# Refining a Nanobody Against a SufE Family Protein, One Substitution at a Time

## The starting design and how it sits

The target is a SufE family protein from Eggerthellaceae; proteins of this family help supply sulfur for building iron-sulfur clusters. The binder is a nanobody of 120 residues. Every structure and every outcome below was computed, and no laboratory measurement of binding stands behind any of them.

Target sequence: MGNVKAPDEIQQEFIDGFVAAGDTFEQFDYLLQLSAQLEELPEERKVKEVLVEGCQSQVWLYPSWEGASSGEGFALEGDSDTLMVRGVIYLFQQMFSGQDARAIIECPVRFVEETELVYIFDAKRQAGVSAIASTIKDFARKALSNKEEPHHG

Starting binder sequence: QVQLQESGGGLVQAGGSLRLSCAASGSDLSDFYFGWYRQAPGKEREQVAGINSDGTTYYADSVKGRFTISRDNDTVYLQMNSLKPEDTAVYYCAAMYVDRLPDEKKFKYWGQGTQVTVSS

Residues are numbered sequentially along each chain, not by an antibody scheme.

In the starting model, the nanobody sat on a mostly helical face of the target. Binder Y33 (CDR1) and the framework residues Y37 and Q47 gathered around target D23, T24 and F25. From CDR2, N52, S53, D54 and Y58 reached target Y119, D122 and A123. CDR3 covered the greasy middle: A94, M96, V98 and F107 lay among target F25, F28, L32 and I120, while P102 touched L83. Two salt bridges framed this patch, binder D99 with target R125 and binder K108 with target D29.

Each trial below changed the best design so far, called the running best.

## Trial 1: Y33->N

This substitution in CDR1 was predicted to impair binding severely, and the running best stayed as it was. Y33 had rested against target T24, F25 and Y119. With N33, the model could not settle on a reliable placement, so no new contacts can be read. A small polar side chain probably makes a poor substitute for an aromatic ring beside F25 and Y119.

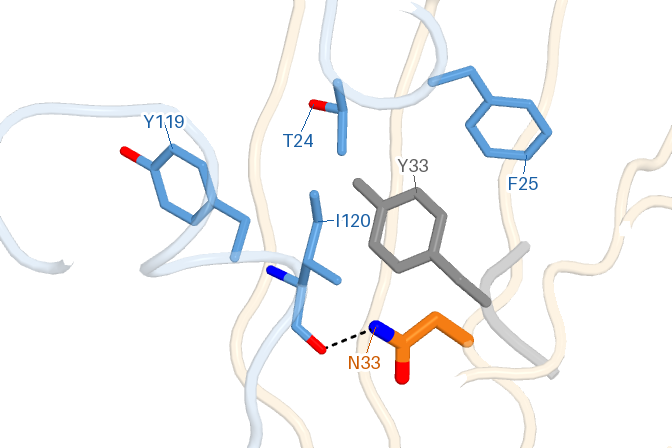
Y33->N in close-up, with the old side chain in gray, the new one in orange and target residues T24, F25, Y119 and I120 in blue. The close-ups each come from a single predicted structure, whose polar contacts are dashed; some don't hold up in repeat predictions, and the text doesn't count them.

## Trial 2: A94->E, V98->Y and P102->I

These three CDR3 substitutions, made together, were predicted to impair binding severely, so none was kept. E94 still touched target F25, as A94 had, and I102 still touched L83, as P102 had. The larger change was at position 98: V98 had lain against F28 and I120, whereas Y98 met M84, I120 and R125. Losing the greasy contact with F28 may have hurt, but the trial cannot separate the three.

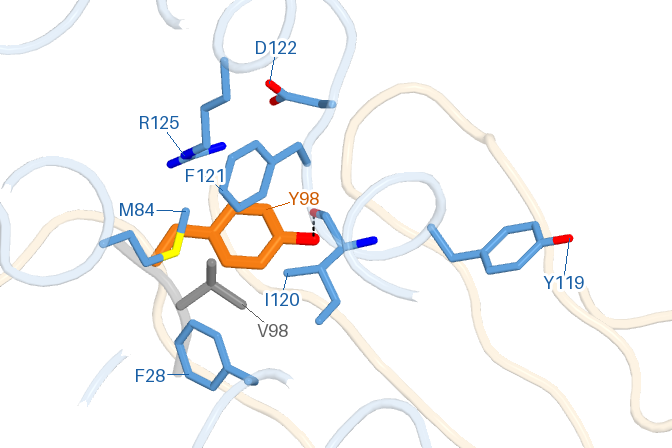
V98->Y in close-up, with target residues including F28, M84, I120 and R125.

## Trial 3: Y33->L

Leucine at the same CDR1 position was predicted to leave binding about level, and the running best was retained. L33 kept only F25 of the three target residues Y33 had touched. Elsewhere, binder Y58 picked up T24 and F107 picked up D29. A greasy side chain can still suit F25, and those gains may have offset the lost contacts.

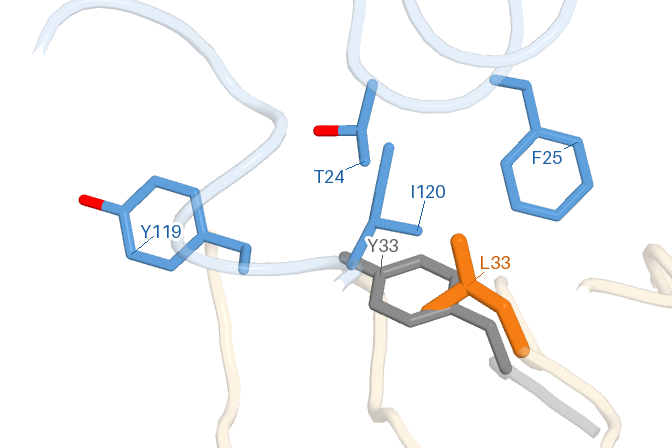
Y33->L in close-up, with target residues T24, F25, Y119 and I120.

## Trial 4: Y58->W

This CDR2 substitution was predicted to improve binding, and W58 entered the running best. Y58 had packed against target Y119. W58 kept that contact and added a hydrogen bond to E116, while neighboring N52 came to touch I120. Tryptophan offers a broad aromatic surface together with a polar group, which plausibly suits a site where a tyrosine lies beside an acid.

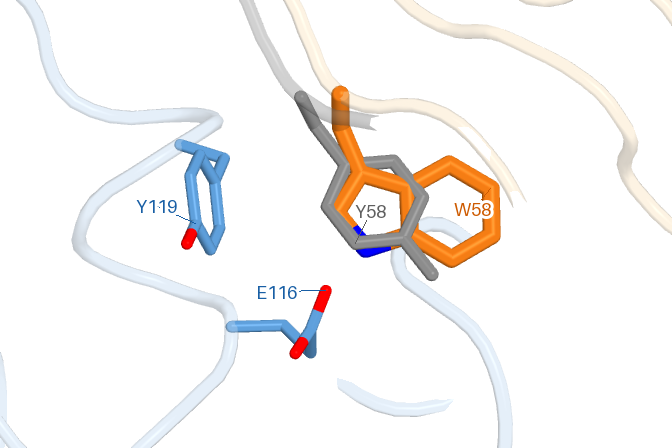
Y58->W in close-up, with target residues E116 and Y119.

## Trial 5: D99->M

In CDR3, exchanging this acid for methionine was predicted to impair binding severely; D99 remained. D99 had formed a salt bridge with target R125, and M99 merely packed against that arginine. Binder R100 gained a salt bridge with D81, but Q47 lost its packing on T24 and N52 its contact with I120. The likeliest cost was the lost charge pairing with R125.

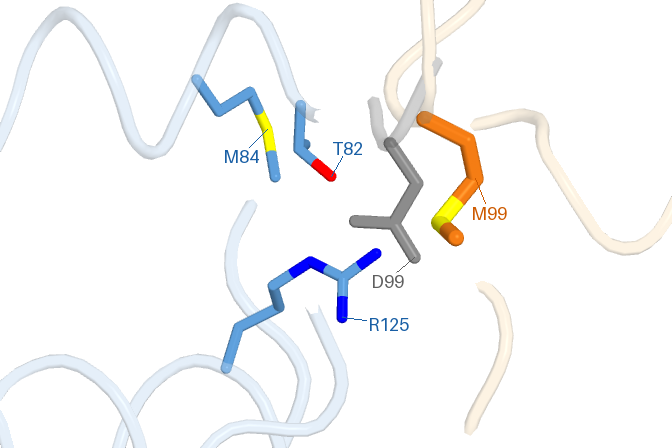
D99->M in close-up, with target residues T82, M84 and R125.

## Trial 6: Y33->F

Removing only the hydroxyl of Y33 was predicted to impair binding, and the tyrosine was kept. Y33 had made a hydrogen bond to target T24 and packed on T24, F25 and I120. F33 still packed on T24 and F25, and met Y119, but the hydrogen bond was gone. S53 also lost its hydrogen bond to D122, and P102 its contact with L83. The missing polar contact may explain part of this, although L33, which also lacks a hydroxyl, had come out level before W58 was present.

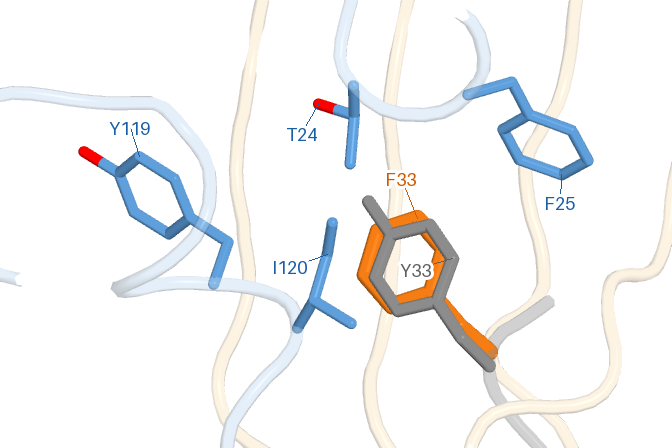
Y33->F in close-up, with target residues T24, F25, Y119 and I120.

## Trial 7: D54->Y

This exchange in CDR2 was predicted to impair binding, so D54 stayed. D54 sat uncomfortably near another acid, target D122, yet its side chain also made a hydrogen bond to the backbone of A123. Y54 removed the like-charge clash and packed on D122 and A123, but that hydrogen bond disappeared. It was probably worth more than the relief from repulsion.

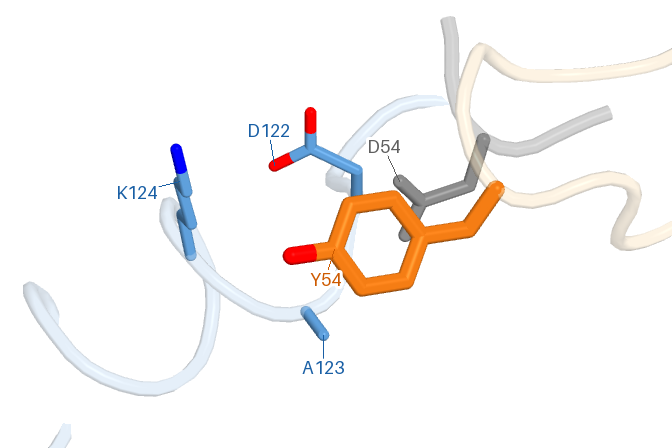
D54->Y in close-up, with target residues D122, A123 and K124.

## Trial 8: R100->E

Reversing the charge at this CDR3 position was predicted to impair binding, and R100 was retained. The arginine had only grazed target T82 and L83; E100 only grazed T82, and nearby P102 lost its packing on L83. With so little direct contact at stake, the explanation is uncertain, though a negative charge may be unwelcome near target D81.

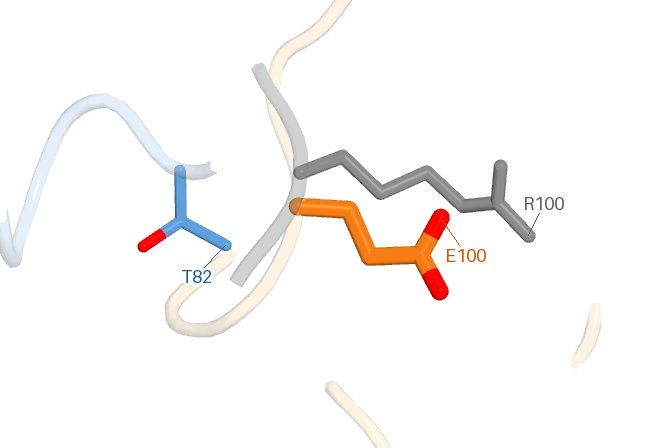
R100->E in close-up, with target residue T82.

## Trial 9: N52->D

Replacing this CDR2 amide with an acid was predicted to impair binding severely, and N52 was kept. Its side chain had made a hydrogen bond to the backbone of target Y119, and it had touched I120. The model gave no dependable placement for the D52 variant. One plausible problem is the extra negative charge in a region that already holds target D122.

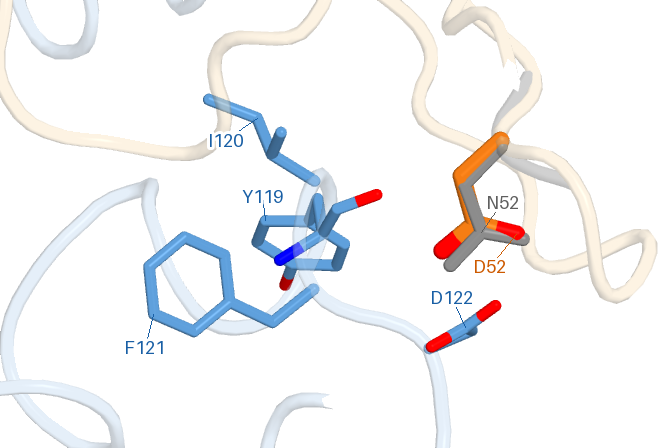
N52->D in close-up, with the variant laid onto the earlier design's pose and target residues Y119, I120, F121 and D122.

## Trial 10: L101->G

Cutting this CDR3 side chain away was predicted to improve binding, and G101 joined W58 in the running best. L101 had packed against target D81, T82 and L83, while G101 scarcely met them. In exchange, W58 packed on E116 and F107 on F28, although Q47 lost its packing on T24. Glycine's small size may have let the rest of the interface settle better, but the contacts do not prove it.

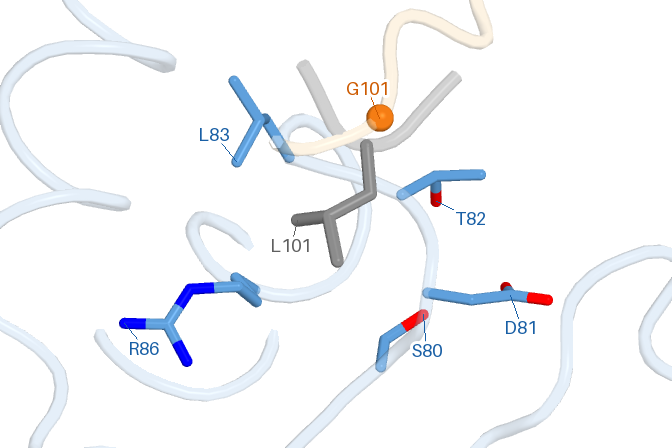
L101->G in close-up, with target residues S80, D81, T82, L83 and R86.

## Trial 11: D31->N, G101->R and P102->V

This set, one substitution in CDR1 and two in CDR3, was predicted to impair binding, and none was adopted. D31 had stood near the like-charged D122; N31 escaped that but only brushed R125. R101 gained a salt bridge with target D81, and V102 kept packing on L83 while its backbone bonded to that of D81. These apparent gains did not pay off, and the contacts do not show why.

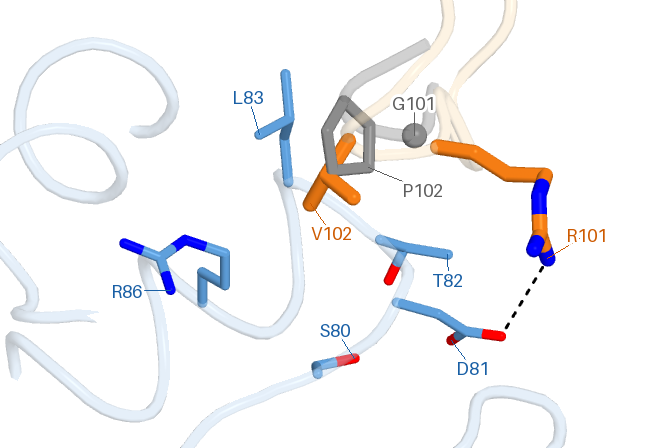
G101->R and P102->V in close-up, with target residues S80, D81, T82, L83 and R86.

## Trial 12: R100->S, G101->R and P102->R

Three neighboring CDR3 substitutions were predicted to leave binding about level, so the running best stood. S100 kept the backbone hydrogen bond to L83 but lost the side-chain packing there. R101 paired with D81, and R102 formed salt bridges with E40 and D79, yet R102 also lay near the like-charged K46 and R86. F107 meanwhile lost F28. New attractions and new repulsions may have roughly cancelled.

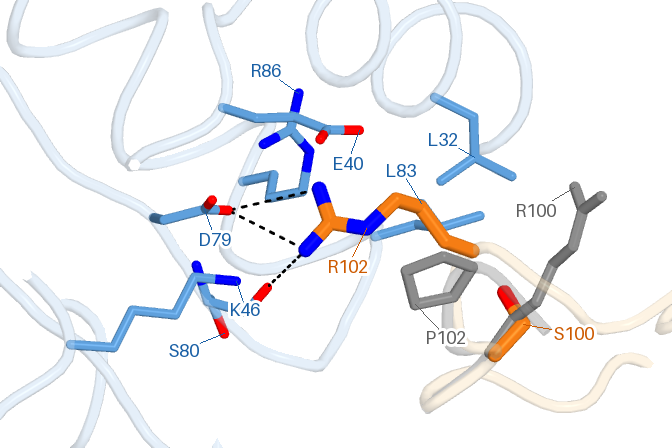
R100->S and P102->R in close-up, with target residues including E40, K46, D79, L83 and R86.

## Trial 13: G101->M, F107->Y and K108->R

Together, these CDR3 substitutions were predicted to impair binding, and all were set aside. M101 packed on L83. Y107 gained a hydrogen bond to D29 but gave up F28, keeping L32. R108 preserved both the salt bridge with D29 and the contact with F25. Adding bulk where glycine had been may have contributed, but the shared outcome cannot be assigned to one substitution.

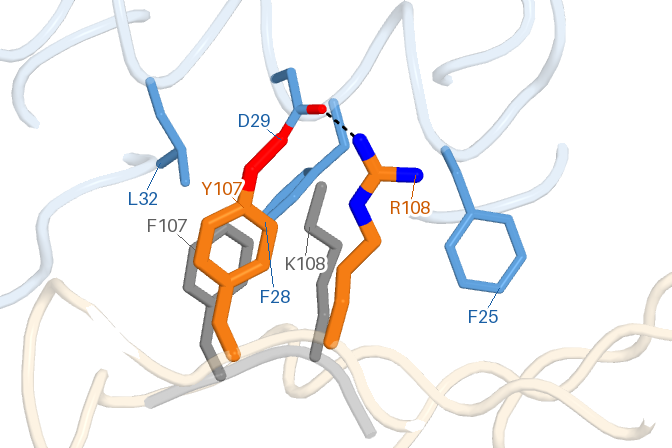
F107->Y and K108->R in close-up, with target residues F25, F28, D29 and L32.

## Trial 14: W58->Y, V98->I and D99->E

This combination, spanning CDR2 and CDR3, was predicted to impair binding severely, and the running best was unchanged. It gave up W58, with its hydrogen bond to E116, and altered V98, which had touched F28, I120 and R125, and D99, which was paired with R125. The variant could not be placed reliably. Losing the tryptophan may have mattered, but the contacts cannot apportion the damage.

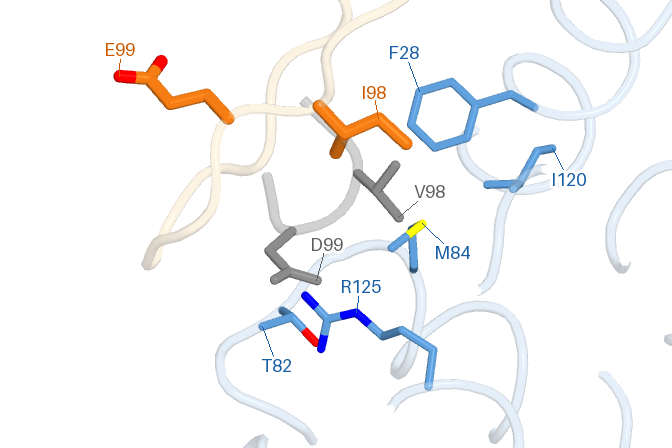
V98->I and D99->E in close-up, with target residues F28, T82, M84, I120 and R125.

## Trial 15: D31->N, Y97->R and R100->K

One CDR1 and two CDR3 substitutions were predicted to make little difference together, and none was carried forward. N31 made a hydrogen bond to target R125, while D99 lost its salt bridge with that same residue. R97 just reached F28, where Y97 had no lasting contact. K100 kept everything R100 had at L83. The new bond to R125 may have partly covered the lost one.

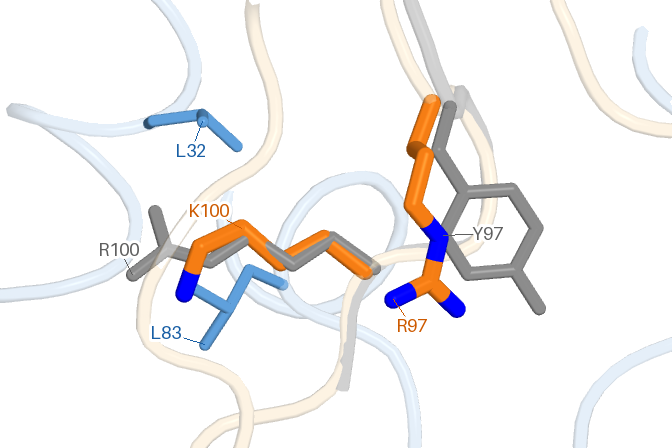
Y97->R and R100->K in close-up, with target residues L32 and L83.

## Trial 16: K108->T

Shortening this CDR3 side chain was predicted to impair binding, and K108 remained. The lysine had packed on target F25 and formed a salt bridge with D29. T108 still touched F25, but being uncharged it could not pair with the acid, which is the probable main loss. F107 also lost its contact with F28.

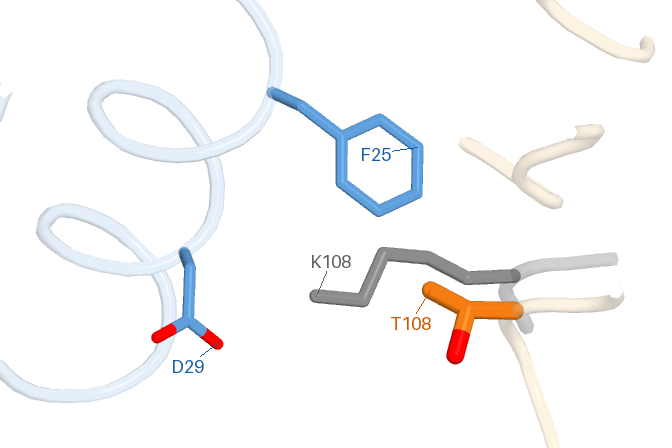
K108->T in close-up, with target residues F25 and D29.

## Trial 17: Y33->F

Tried again, now with G101 present, this substitution was once more predicted to impair binding; Y33 was kept. F33 held T24, F25 and I120 but lost Y119. Around it, Q47 lost a hydrogen bond to the backbone of T24, and S53 its bond to D122. Here Y33 had shown no hydrogen bond of its own beforehand, so the weaker result may reflect those neighboring polar losses.

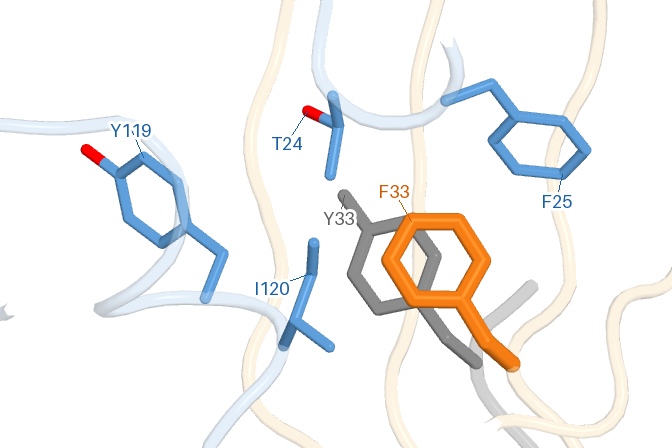
Y33->F in close-up on the later background, with target residues T24, F25, Y119 and I120.

## Trial 18: D99->M, R100->I and F107->S

This CDR3 trio was predicted to improve binding, and all three substitutions entered the running best. M99 packed on T82 and R125 in place of the D99 salt bridge, but D31 now formed a salt bridge with R125, perhaps making up for it. I100 packed on L32 and L83 and kept its backbone bond to L83. S107 gave up F28 and nearly all of L32. The gain belongs to the set, not to any single member.

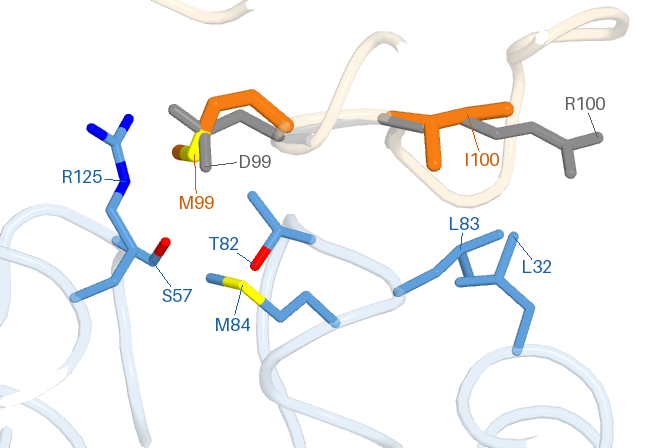
D99->M and R100->I in close-up, with target residues including L32, T82, L83 and R125.

## The overall best design

The design from trial 18 was the overall best, with a large predicted improvement over the start. It carries Y58->W, L101->G, D99->M, R100->I and F107->S, and its interface was modelled with confidence.

Final binder sequence: QVQLQESGGGLVQAGGSLRLSCAASGSDLSDFYFGWYRQAPGKEREQVAGINSDGTTWYADSVKGRFTISRDNDTVYLQMNSLKPEDTAVYYCAAMYVMIGPDEKKSKYWGQGTQVTVSS

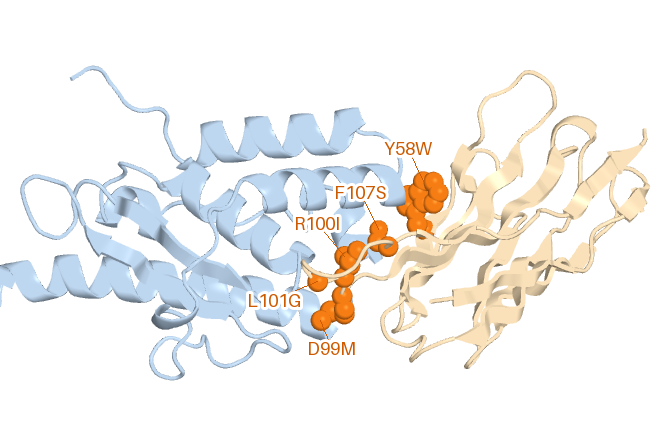
The whole final complex, with the target in pale blue, the binder in pale orange and the side chains that differ from the start as orange spheres.

## What this target wants from a binder

Around target T24, F25 and Y119, the predictions favor tyrosine at binder position 33. Asparagine did very badly and phenylalanine fell short twice; leucine came out level, but only in the original background. At position 58 they favor tryptophan, which can pack on Y119 and bond to E116.

Across the CDR2 contacts, the predictions favor keeping N52 and D54, whose side chains bond to the target's backbone. An acid at 52 or a tyrosine at 54 is best avoided.

Two charges on the target call for partners. D29 suits a positive side chain at 108, where threonine was predicted to be weaker. R125 appears to want an acid, though not necessarily always the same one: D99 served at first, and methionine there failed alone but succeeded in a set where D31 took up the pairing.

Near L83, glycine at 101 was favored over leucine, and no set that refilled that position beat it. Isoleucine at 100 looks promising beside L32 and L83, but it was tested only in company, while glutamate there was unfavorable. Serine at 107 likewise rests on a combined result. Finally, extra contacts alone are a poor guide: arginine at 101 gained a salt bridge with D81 in two sets, and neither was predicted to improve binding.